# Designing a nanobody against an Alteromonas phosphoribulokinase/uridine kinase domain-containing protein

Target sequence: MKVVAISGISGCGKTSLVKTLSHSLSCPSVLFDDFVDDQTYPKDIKKWVTNGANVLDVETPRMDKALLELVSRSEAEYIFVEEPFGKCREPISALIDKVVLLDMPLEICLSRVIQRNIAQSGLDSSENIKQYLVKYNEFLRDAYIKTNMQTRGTSDLILNKVQSVEALEESVIQWLRAGANYQTF

Starting nanobody, numbered sequentially like the target: QVQLQESGGGVVGPGGSLRLACAFSGRSISINISAWFRQTPGEERDFVAAILWKSGLTSYGDFVEGRFTITRDNAKNTVNLQMNFLKPEDTADYYCAASTNSRLGRRADYWGQGTQVTVSS

Co-folded model of the target and the binder:
Amino acid sequence: MKVVAISGISGCGKTSLVKTLSHSLSCPSVLFDDFVDDQTYPKDIKKWVTNGANVLDVETPRMDKALLELVSRSEAEYIFVEEPFGKCREPISALIDKVVLLDMPLEICLSRVIQRNIAQSGLDSSENIKQYLVKYNEFLRDAYIKTNMQTRGTSDLILNKVQSVEALEESVIQWLRAGANYQTF
Amino acid sequence: QVQLQESGGGVVGPGGSLRLACAFSGRSISINISAWFRQTPGEERDFVAAILWKSGLTSYGDFVEGRFTITRDNAKNTVNLQMNFLKPEDTADYYCAASTNSRLGRRADYWGQGTQVTVSS
């Protein structure tokens, strides 16, 4: 069994790829986004980003316990984890064997986040997008750059081509079956 | 190689307590995760508790219901299971497991020989 993290910034496609891999391989998954709450990030986000956006300050204790339990019970060949920050956070890094980084261009990720907000928000999408773009210009862009740089050093596979989820899935599966050795495409 | 030796099993009445210990020996290898499993004859192994060695993060099987506590002792190189409010259903062989990676279940790197716990009415 291998615990495989799918990592990257918001909008890079990690959730879709985890879900597709989990489905195709009949393997369990754990999603970071299911465990985010108002305690996950430091209260002063701007100060956190200015000080280097240290990913060790990002905490998901319920996710950590859920993954530990899943690792302890599962007989599956893989467990796929949506984990934005690779093997950089504690204690969850102790449970991750391999990291796939979706190192997508910032503008593609931004476009995807806007499209997702339009699809999900209906009548309120314009106000939600405005608020997101204010935060993006103010600190989120810098947070994504800084956290992605921290994640890159622990990545075993780096995927930086904009492709369909199916193409990304094929690359991950082939890489896993070839022994999951360090690669950059 | 790491060897695991369980101890502390025995016979106890319902509502009683036992403390299991798992001693690690052998050449220095960084253990990442340790766990306890249990098995009754003819059944599959059941997850009891796990602990990450470095952080002390713990997780428990649903049937534990707050009755058991897993701990580690870095000085003694042991992983312990305090079992309280024991029920007849807790009667099983208890196995210690450990790995240098995230592998548990059938694929744990190291297994002990087991210790019998009997809860008799």

Every structure and binding effect described here is predicted by computation, not measured.

## Round 1: L52Y/R103N/G105E

Q: The binder's Leu52 rests against target Leu68, Ala94 and Leu95, while Arg103 grazes target Met1, and Gly105 grazes target Ser72 and Glu75. What does L52Y/R103N/G105E do?

A: The variant is predicted to bind far worse, and the model cannot place it reliably. Tyrosine may crowd the hydrophobic patch, or glutamate may be repelled by target Glu75.

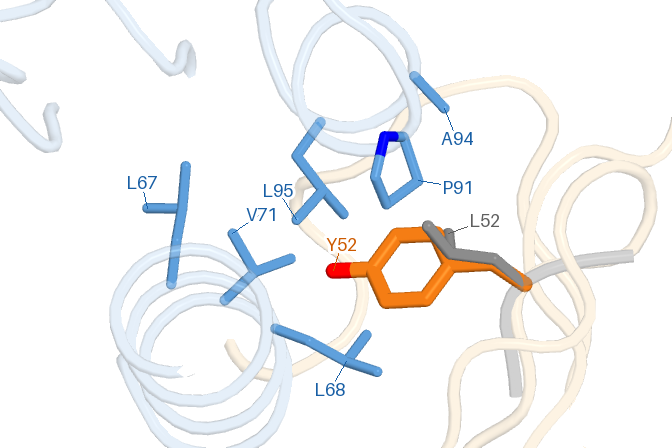
L52Y (old side chain gray, new orange) overlaid on the earlier pose, near target Leu68, Ala94 and Leu95 (blue). The close-ups each come from a single predicted structure, whose polar contacts are dashed; the text follows the consensus of the predictions, so the two can differ.

## Round 2: L52I/S59M

Q: Binder Ser59 lies against target Leu68 and Glu69, with Leu68 also meeting binder Leu52. How does L52I/S59M fare?

A: It is a much poorer predicted binder, with no dependable pose. Isoleucine is the milder change, so the long methionine is the likelier suspect, though neither is tested alone.

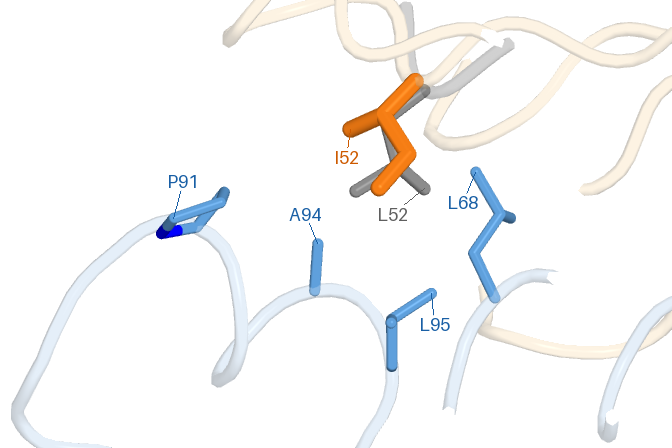
L52I near target Leu68, Ala94 and Leu95.

## Round 3: L57A/S59K/R103K

Q: Binder Leu57 spans target Asp64, Lys65, Leu68 and Pro91, Ser59 meets target Leu68 and Glu69, and Arg103 brushes target Met1. What follows from L57A/S59K/R103K?

A: A large predicted loss follows, leaving the pose uncertain. Alanine probably cannot cover leucine's surface, and Lys59 may bring a positive charge too near target Lys65.

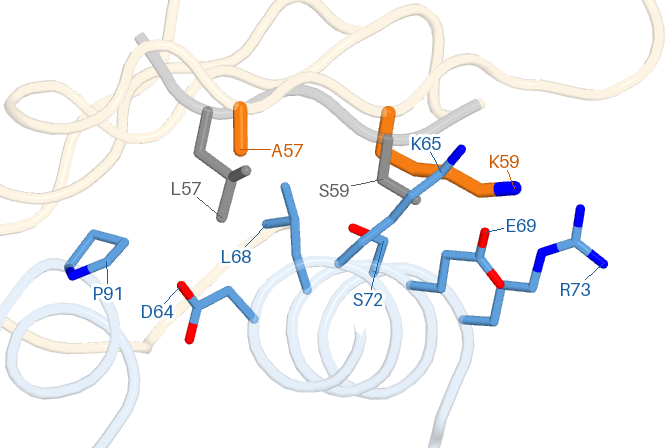
S59K and L57A near target Asp64, Lys65, Leu68 and Glu69.

## Round 4: L57S/G105S

Q: Binder Leu57 covers the target's Leu68 and Pro91 patch, whereas Gly105 only skims target Ser72 and Glu75. What happens with L57S/G105S?

A: By the model, it is far less likely to bind, and no clear complex emerges. A small polar residue at 57 plausibly gives up needed hydrophobic contact. The starting design remains the best design so far.

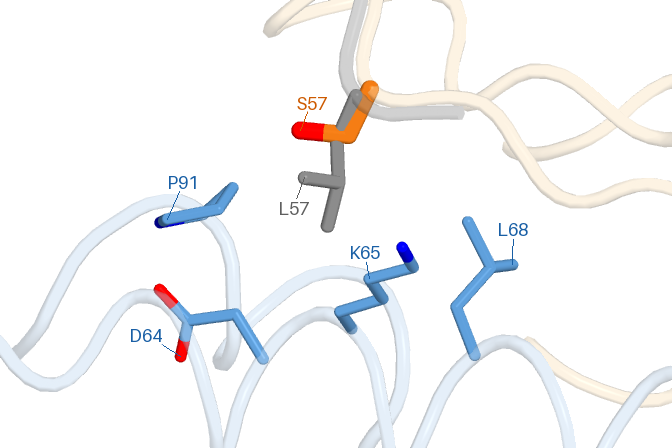
L57S near target Asp64, Lys65, Leu68 and Pro91.

## Round 5: A50P/L57Y/G105S

Q: Binder Ala50 touches target Leu68, Leu57 covers the patch around it, and Gly105 skims target Ser72 and Glu75. What about A50P/L57Y/G105S?

A: The modelled interaction gets stronger, and all three substitutions are carried forward. Pro50 still meets target Leu68, and Tyr57 keeps leucine's partners while hydrogen-bonding to the backbone of target Lys65. Ser105 touches target Arg73 and hydrogen-bonds to Glu75 and the backbones of Ser72 and Ser74.

Elsewhere, binder Asp46 gains a salt bridge to target Arg73 and Ser59 a hydrogen bond to target Glu69, although binder Ile33 and Leu52 loosen from Leu68. The added polar bonds may explain the gain. Since G105S also appears in round 4, the contrast suggests that bulk at 57 matters.

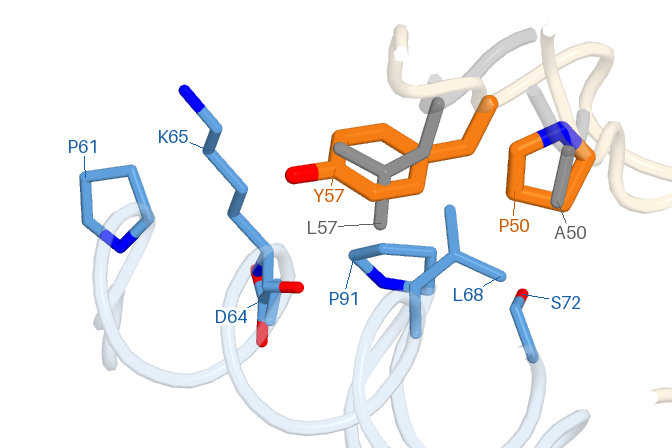
L57Y and A50P near target Lys65, Leu68 and Pro91.

## Round 6: I33H/R103K/S105G

Q: Binder Ile33 brushes target Leu68, Val71 and Leu95, Arg103 now rests on target Met1, and Ser105 bonds along target Ser72 to Glu75. What does I33H/R103K/S105G bring?

A: It brings a steep predicted loss and no trustworthy pose. Glycine lacks serine's hydroxyl, and polar histidine may suit the hydrophobic surroundings poorly.

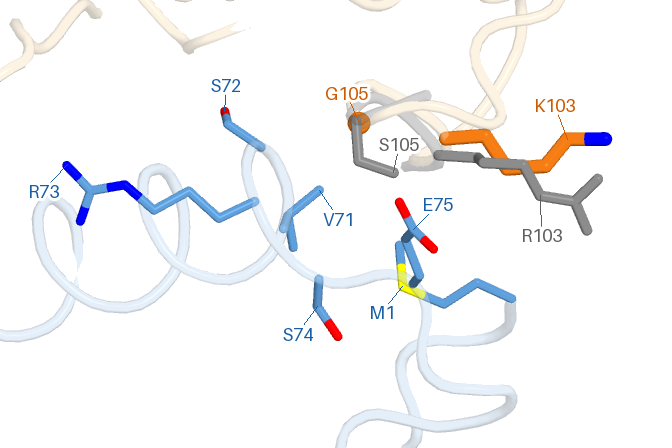
S105G and R103K near target Met1, Ser72 and Glu75.

## Round 7: N32W/R107K

Q: Binder Asn32 hydrogen-bonds to the backbone of target Ala94, and Arg107 now forms a salt bridge with target Glu75. How does N32W/R107K compare?

A: It is predicted to bind much worse, without a settled pose. Lysine preserves the charge, so suspicion falls more on tryptophan, a large ring replacing a compact hydrogen-bonding amide.

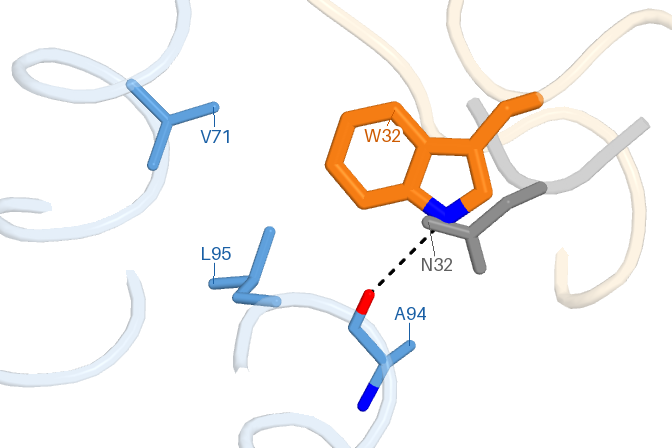
N32W near target Val71, Ala94 and Leu95.

## Round 8: I33V/S55R

Q: Binder Ile33 lightly contacts target Leu68, Val71 and Leu95, and Ser55 grazes target Pro91. What comes of I33V/S55R?

A: The modelled interaction gets far weaker. Arg55 forms a salt bridge with target Glu90, but Val33 only brushes Leu95, and binder Ser59 leaves Leu68. These modest changes do not explain so large a drop, and a new salt bridge clearly guarantees no predicted gain.

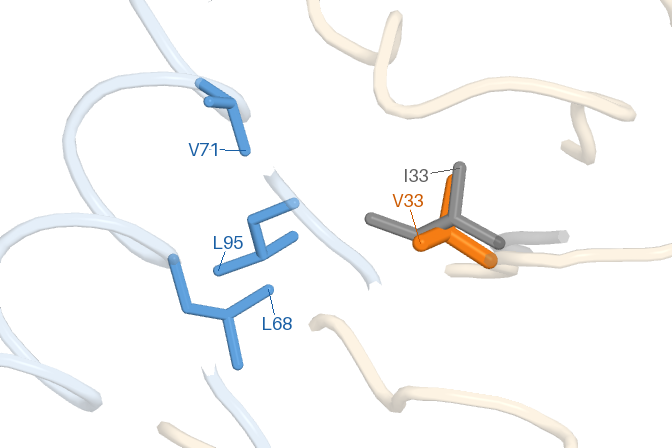
I33V near target Leu68, Val71 and Leu95.

## Round 9: N32Q/R103N/S105D

Q: Binder Asn32 bonds to target Ala94, Arg103 leans on target Met1, and Ser105 bonds along target Ser72 to Glu75. What is the effect of N32Q/R103N/S105D?

A: The model finds binding much less likely and offers no reliable placement. Aspartate may be repelled by target Glu75, and glutamine may overshoot the backbone bond that asparagine makes.

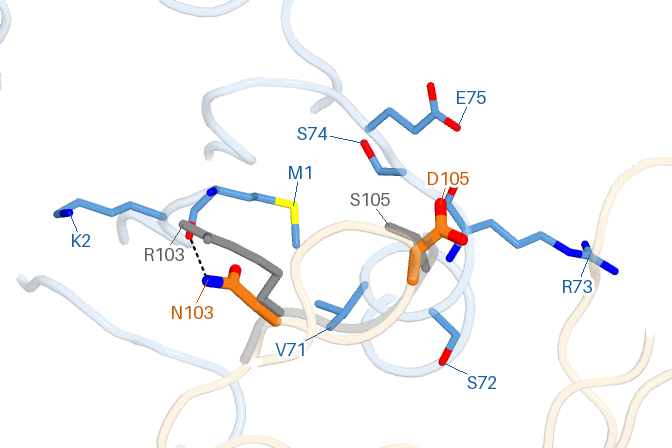
S105D and R103N near target Met1, Ser72 and Glu75.

## Round 10: Y57V/N101Y/R107K

Q: Binder Tyr57 covers target Asp64, Lys65, Leu68 and Pro91, Asn101 skims target Asp97, and Arg107 pairs with target Glu75. Where does Y57V/N101Y/R107K land?

A: It is a poorer predicted binder. Val57 retains only Pro91, Tyr101 finds no steady partner, and Lys107 merely grazes Glu75. Like alanine and serine, valine seems too short for position 57.

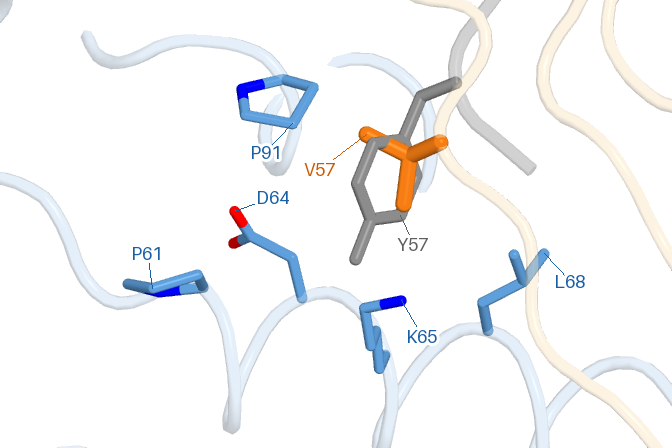
Y57V near target Asp64, Lys65, Leu68 and Pro91.

## Round 11: N32Q/P50E/S55R

Q: Binder Asn32 bonds to target Ala94, Pro50 sits against target Leu68, and Ser55 brushes target Pro91. What does the model make of N32Q/P50E/S55R?

A: Predicted binding is far worse, and the pose is unresolved. Burying glutamate against Leu68 could be costly, though both other substitutions have also appeared in large predicted losses.

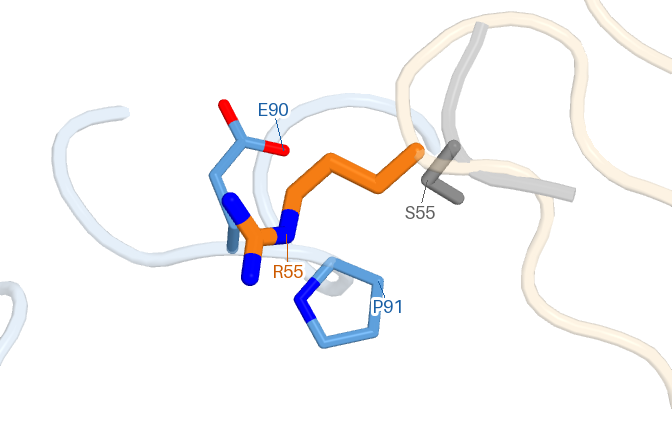
S55R overlaid on the earlier pose, near target Glu90 and Pro91.

## Round 12: S59V/R103K

Q: Binder Ser59 touches target Leu68 and hydrogen-bonds to target Glu69, while Arg103 lies on target Met1. What results from S59V/R103K?

A: This variant is predicted to bind better and becomes the best design so far. Val59 gives up the hydrogen bond but nestles against target Lys65 and Leu68, and Lys103 keeps Met1. Binder Leu104 gains target Val71, while Tyr57 eases off Lys65.

A compact hydrophobic side chain may fit at 59 where long methionine and lysine do not. R103K is tolerated here, which points toward its companions in rounds 3 and 6.

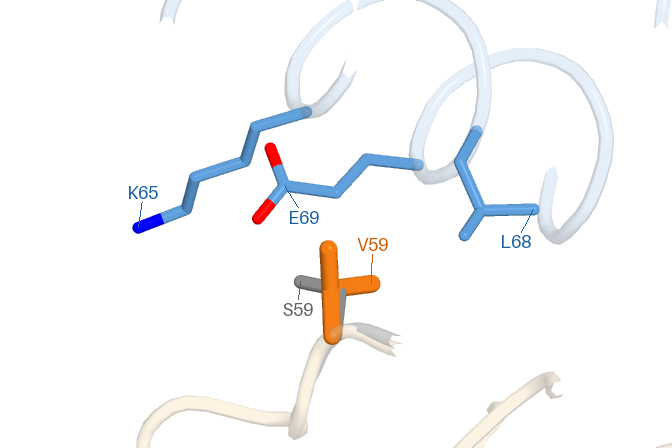
S59V near target Lys65, Leu68 and Glu69.

## Round 13: N32L/I33L/S105G

Q: Binder Asn32 bonds to target Ala94, Ile33 skims target Leu68, Val71 and Leu95, and Ser105 bonds along target Ser72 to Glu75. How does N32L/I33L/S105G turn out?

A: The modelled interaction weakens. Leu33 settles against Leu95, but Leu32 only grazes Ala94 and Gly105 only grazes Ser72. Binder Ser102 and Arg106 also lose backbone hydrogen bonds to target Asp97 and Glu75, respectively. The missing bonds probably outweigh the added packing.

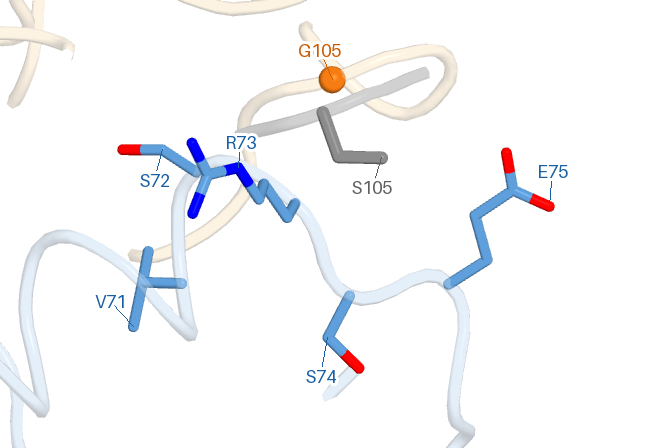
S105G near target Ser72, Arg73, Ser74 and Glu75.

## Round 14: L52I/Y57L/R107L

Q: Binder Leu52 meets target Ala94 and Leu95. Tyr57 covers target Asp64, Leu68 and Pro91 and bonds to the Lys65 backbone, while Arg107 now touches target Glu75 and bonds to its backbone. What does L52I/Y57L/R107L do?

A: It gives a predicted gain, and all three substitutions are kept. Ile52 holds the same partners, Leu57 lies against all four of tyrosine's, and Leu107 rests on Glu75. Binder Lys54 gains a salt bridge to target Glu90, and Pro50 reaches target Ser72.

Some contacts go, including the hydrogen bond from binder Ser105 to Glu75, so a better overall fit is only a tentative explanation. L52I is acceptable here, strengthening the case against methionine in round 2.

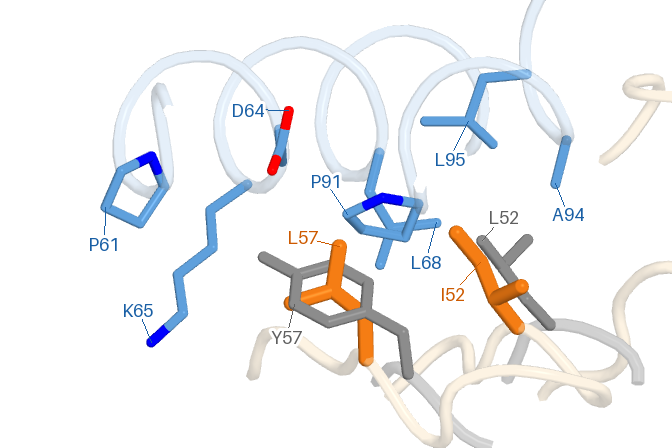
Y57L and L52I near target Lys65, Leu68, Pro91 and Leu95.

## Round 15: I33V/S105P

Q: Binder Ile33 brushes target Leu68, Val71 and Leu95. Ser105 touches target Arg73 and bonds to the backbones of Val71, Ser72 and Ser74. What happens under I33V/S105P?

A: By the model, binding becomes less likely. Val33 just reaches Leu95, and Pro105 only skims Val71 and Ser72, probably because proline has neither a backbone NH nor a hydroxyl to donate. Binder Glu44 also ends up near the like-charged target Glu75.

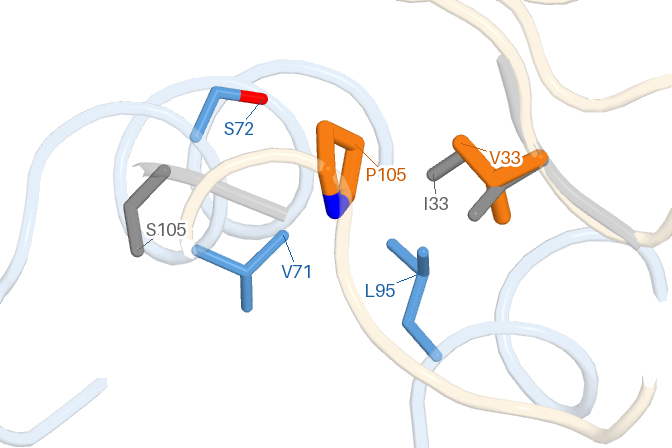
S105P and I33V near target Val71, Ser72 and Leu95, with the old binder overlaid on the new pose.

## Round 16: I33L/S102P

Q: Binder Ile33 grazes target Leu68, Val71 and Leu95, while Ser102 touches Leu95 and hydrogen-bonds to target Asp97. How does I33L/S102P compare?

A: Predicted binding is about the same, so neither substitution is kept. Leu33 presses on Leu95, and Pro102 lies along target Leu95, Ile96 and Asp97. The extra packing may simply offset the lost hydrogen bond.

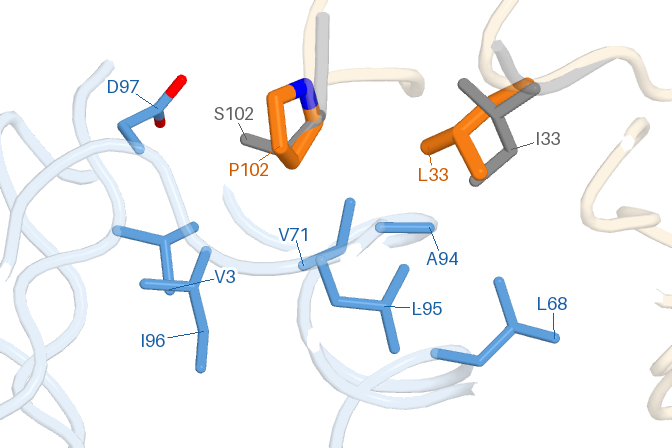
S102P and I33L near target Leu95, Ile96 and Asp97.

## Round 17: T58W/S102Y/L107K

Q: Binder Thr58 skims target Lys65 and Leu68, Ser102 meets target Leu95 and Asp97, and Leu107 lies on target Glu75. What follows from T58W/S102Y/L107K?

A: It is a far poorer predicted binder that the model cannot position with confidence. Either aromatic ring may be too large for a place previously held by a small residue.

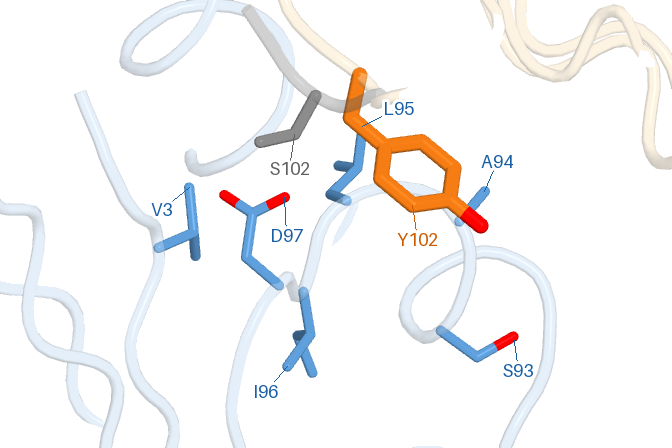
S102Y near target Leu95, Ile96 and Asp97.

## Round 18: N32L/P50N/S105E

Q: Binder Asn32 bonds to target Ala94, Pro50 touches target Leu68 and Ser72, and Ser105 bonds to the backbones of target Val71, Ser72 and Ser74. What does N32L/P50N/S105E yield?

A: The predicted loss is large, with no credible pose. Leucine cannot make asparagine's side-chain bond, Asn50 puts a polar group beside Leu68, and Glu105 adds a negative charge near target Glu75. Any of these could contribute.

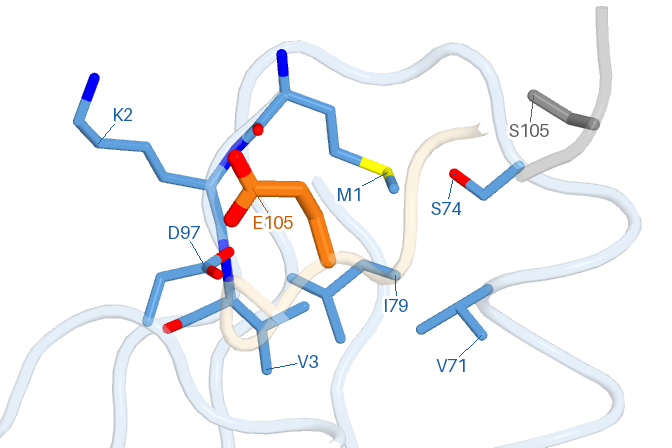
S105E overlaid on the earlier pose, near target Val71, Ser74 and Asp97.

## What the predictions favor

The best design overall comes from round 14. It carries A50P/L52I/S59V/R103K/G105S/R107L, has a confidently modelled interface, and is predicted to bind far better than the start.

Final sequence: QVQLQESGGGVVGPGGSLRLACAFSGRSISINISAWFRQTPGEERDFVAPIIWKSGLTVYGDFVEGRFTITRDNAKNTVNLQMNFLKPEDTADYYCAASTNSKLSRLADYWGQGTQVTVSS

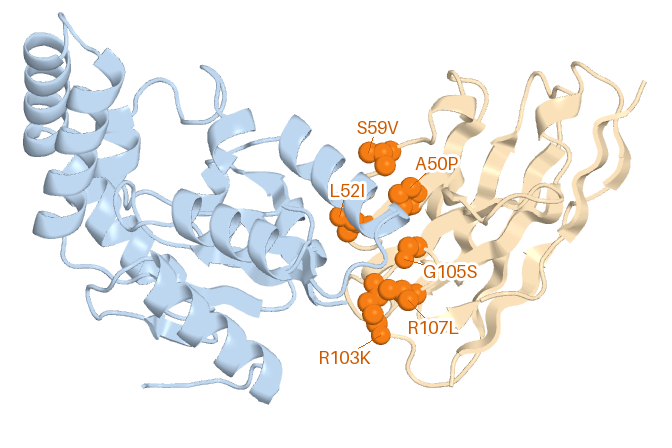
The final complex, with the target pale blue, the binder pale orange and side chains that differ from the start as orange spheres.

The predictions favor hydrophobic cover over the target's Leu68, Pro91, Ala94 and Leu95. In the binder, that means leucine or tyrosine at 57, compact nonpolar residues at 50 and 59, and isoleucine or leucine at 52.

Around this core, they favor small hydrogen-bonding residues: binder Ser105 along the backbone of target Val71 to Ser74, and Asn32 at the backbone of target Ala94. Binder Ser102 bonds to target Asp97, though proline there appears tolerable. Binder Asp46, Lys54 and Arg106 form salt bridges with target Arg73, Glu90 and Glu75, respectively, while binder Phe47, Lys103, Leu104 and Leu107 add packing.

The predictions disfavor short residues at binder position 57, long ones at 59, polar ones at 50, replacements for Asn32 or Ser105, and large rings at 52, 58 or 102. Because every round combines substitutions, each of these preferences is an inference.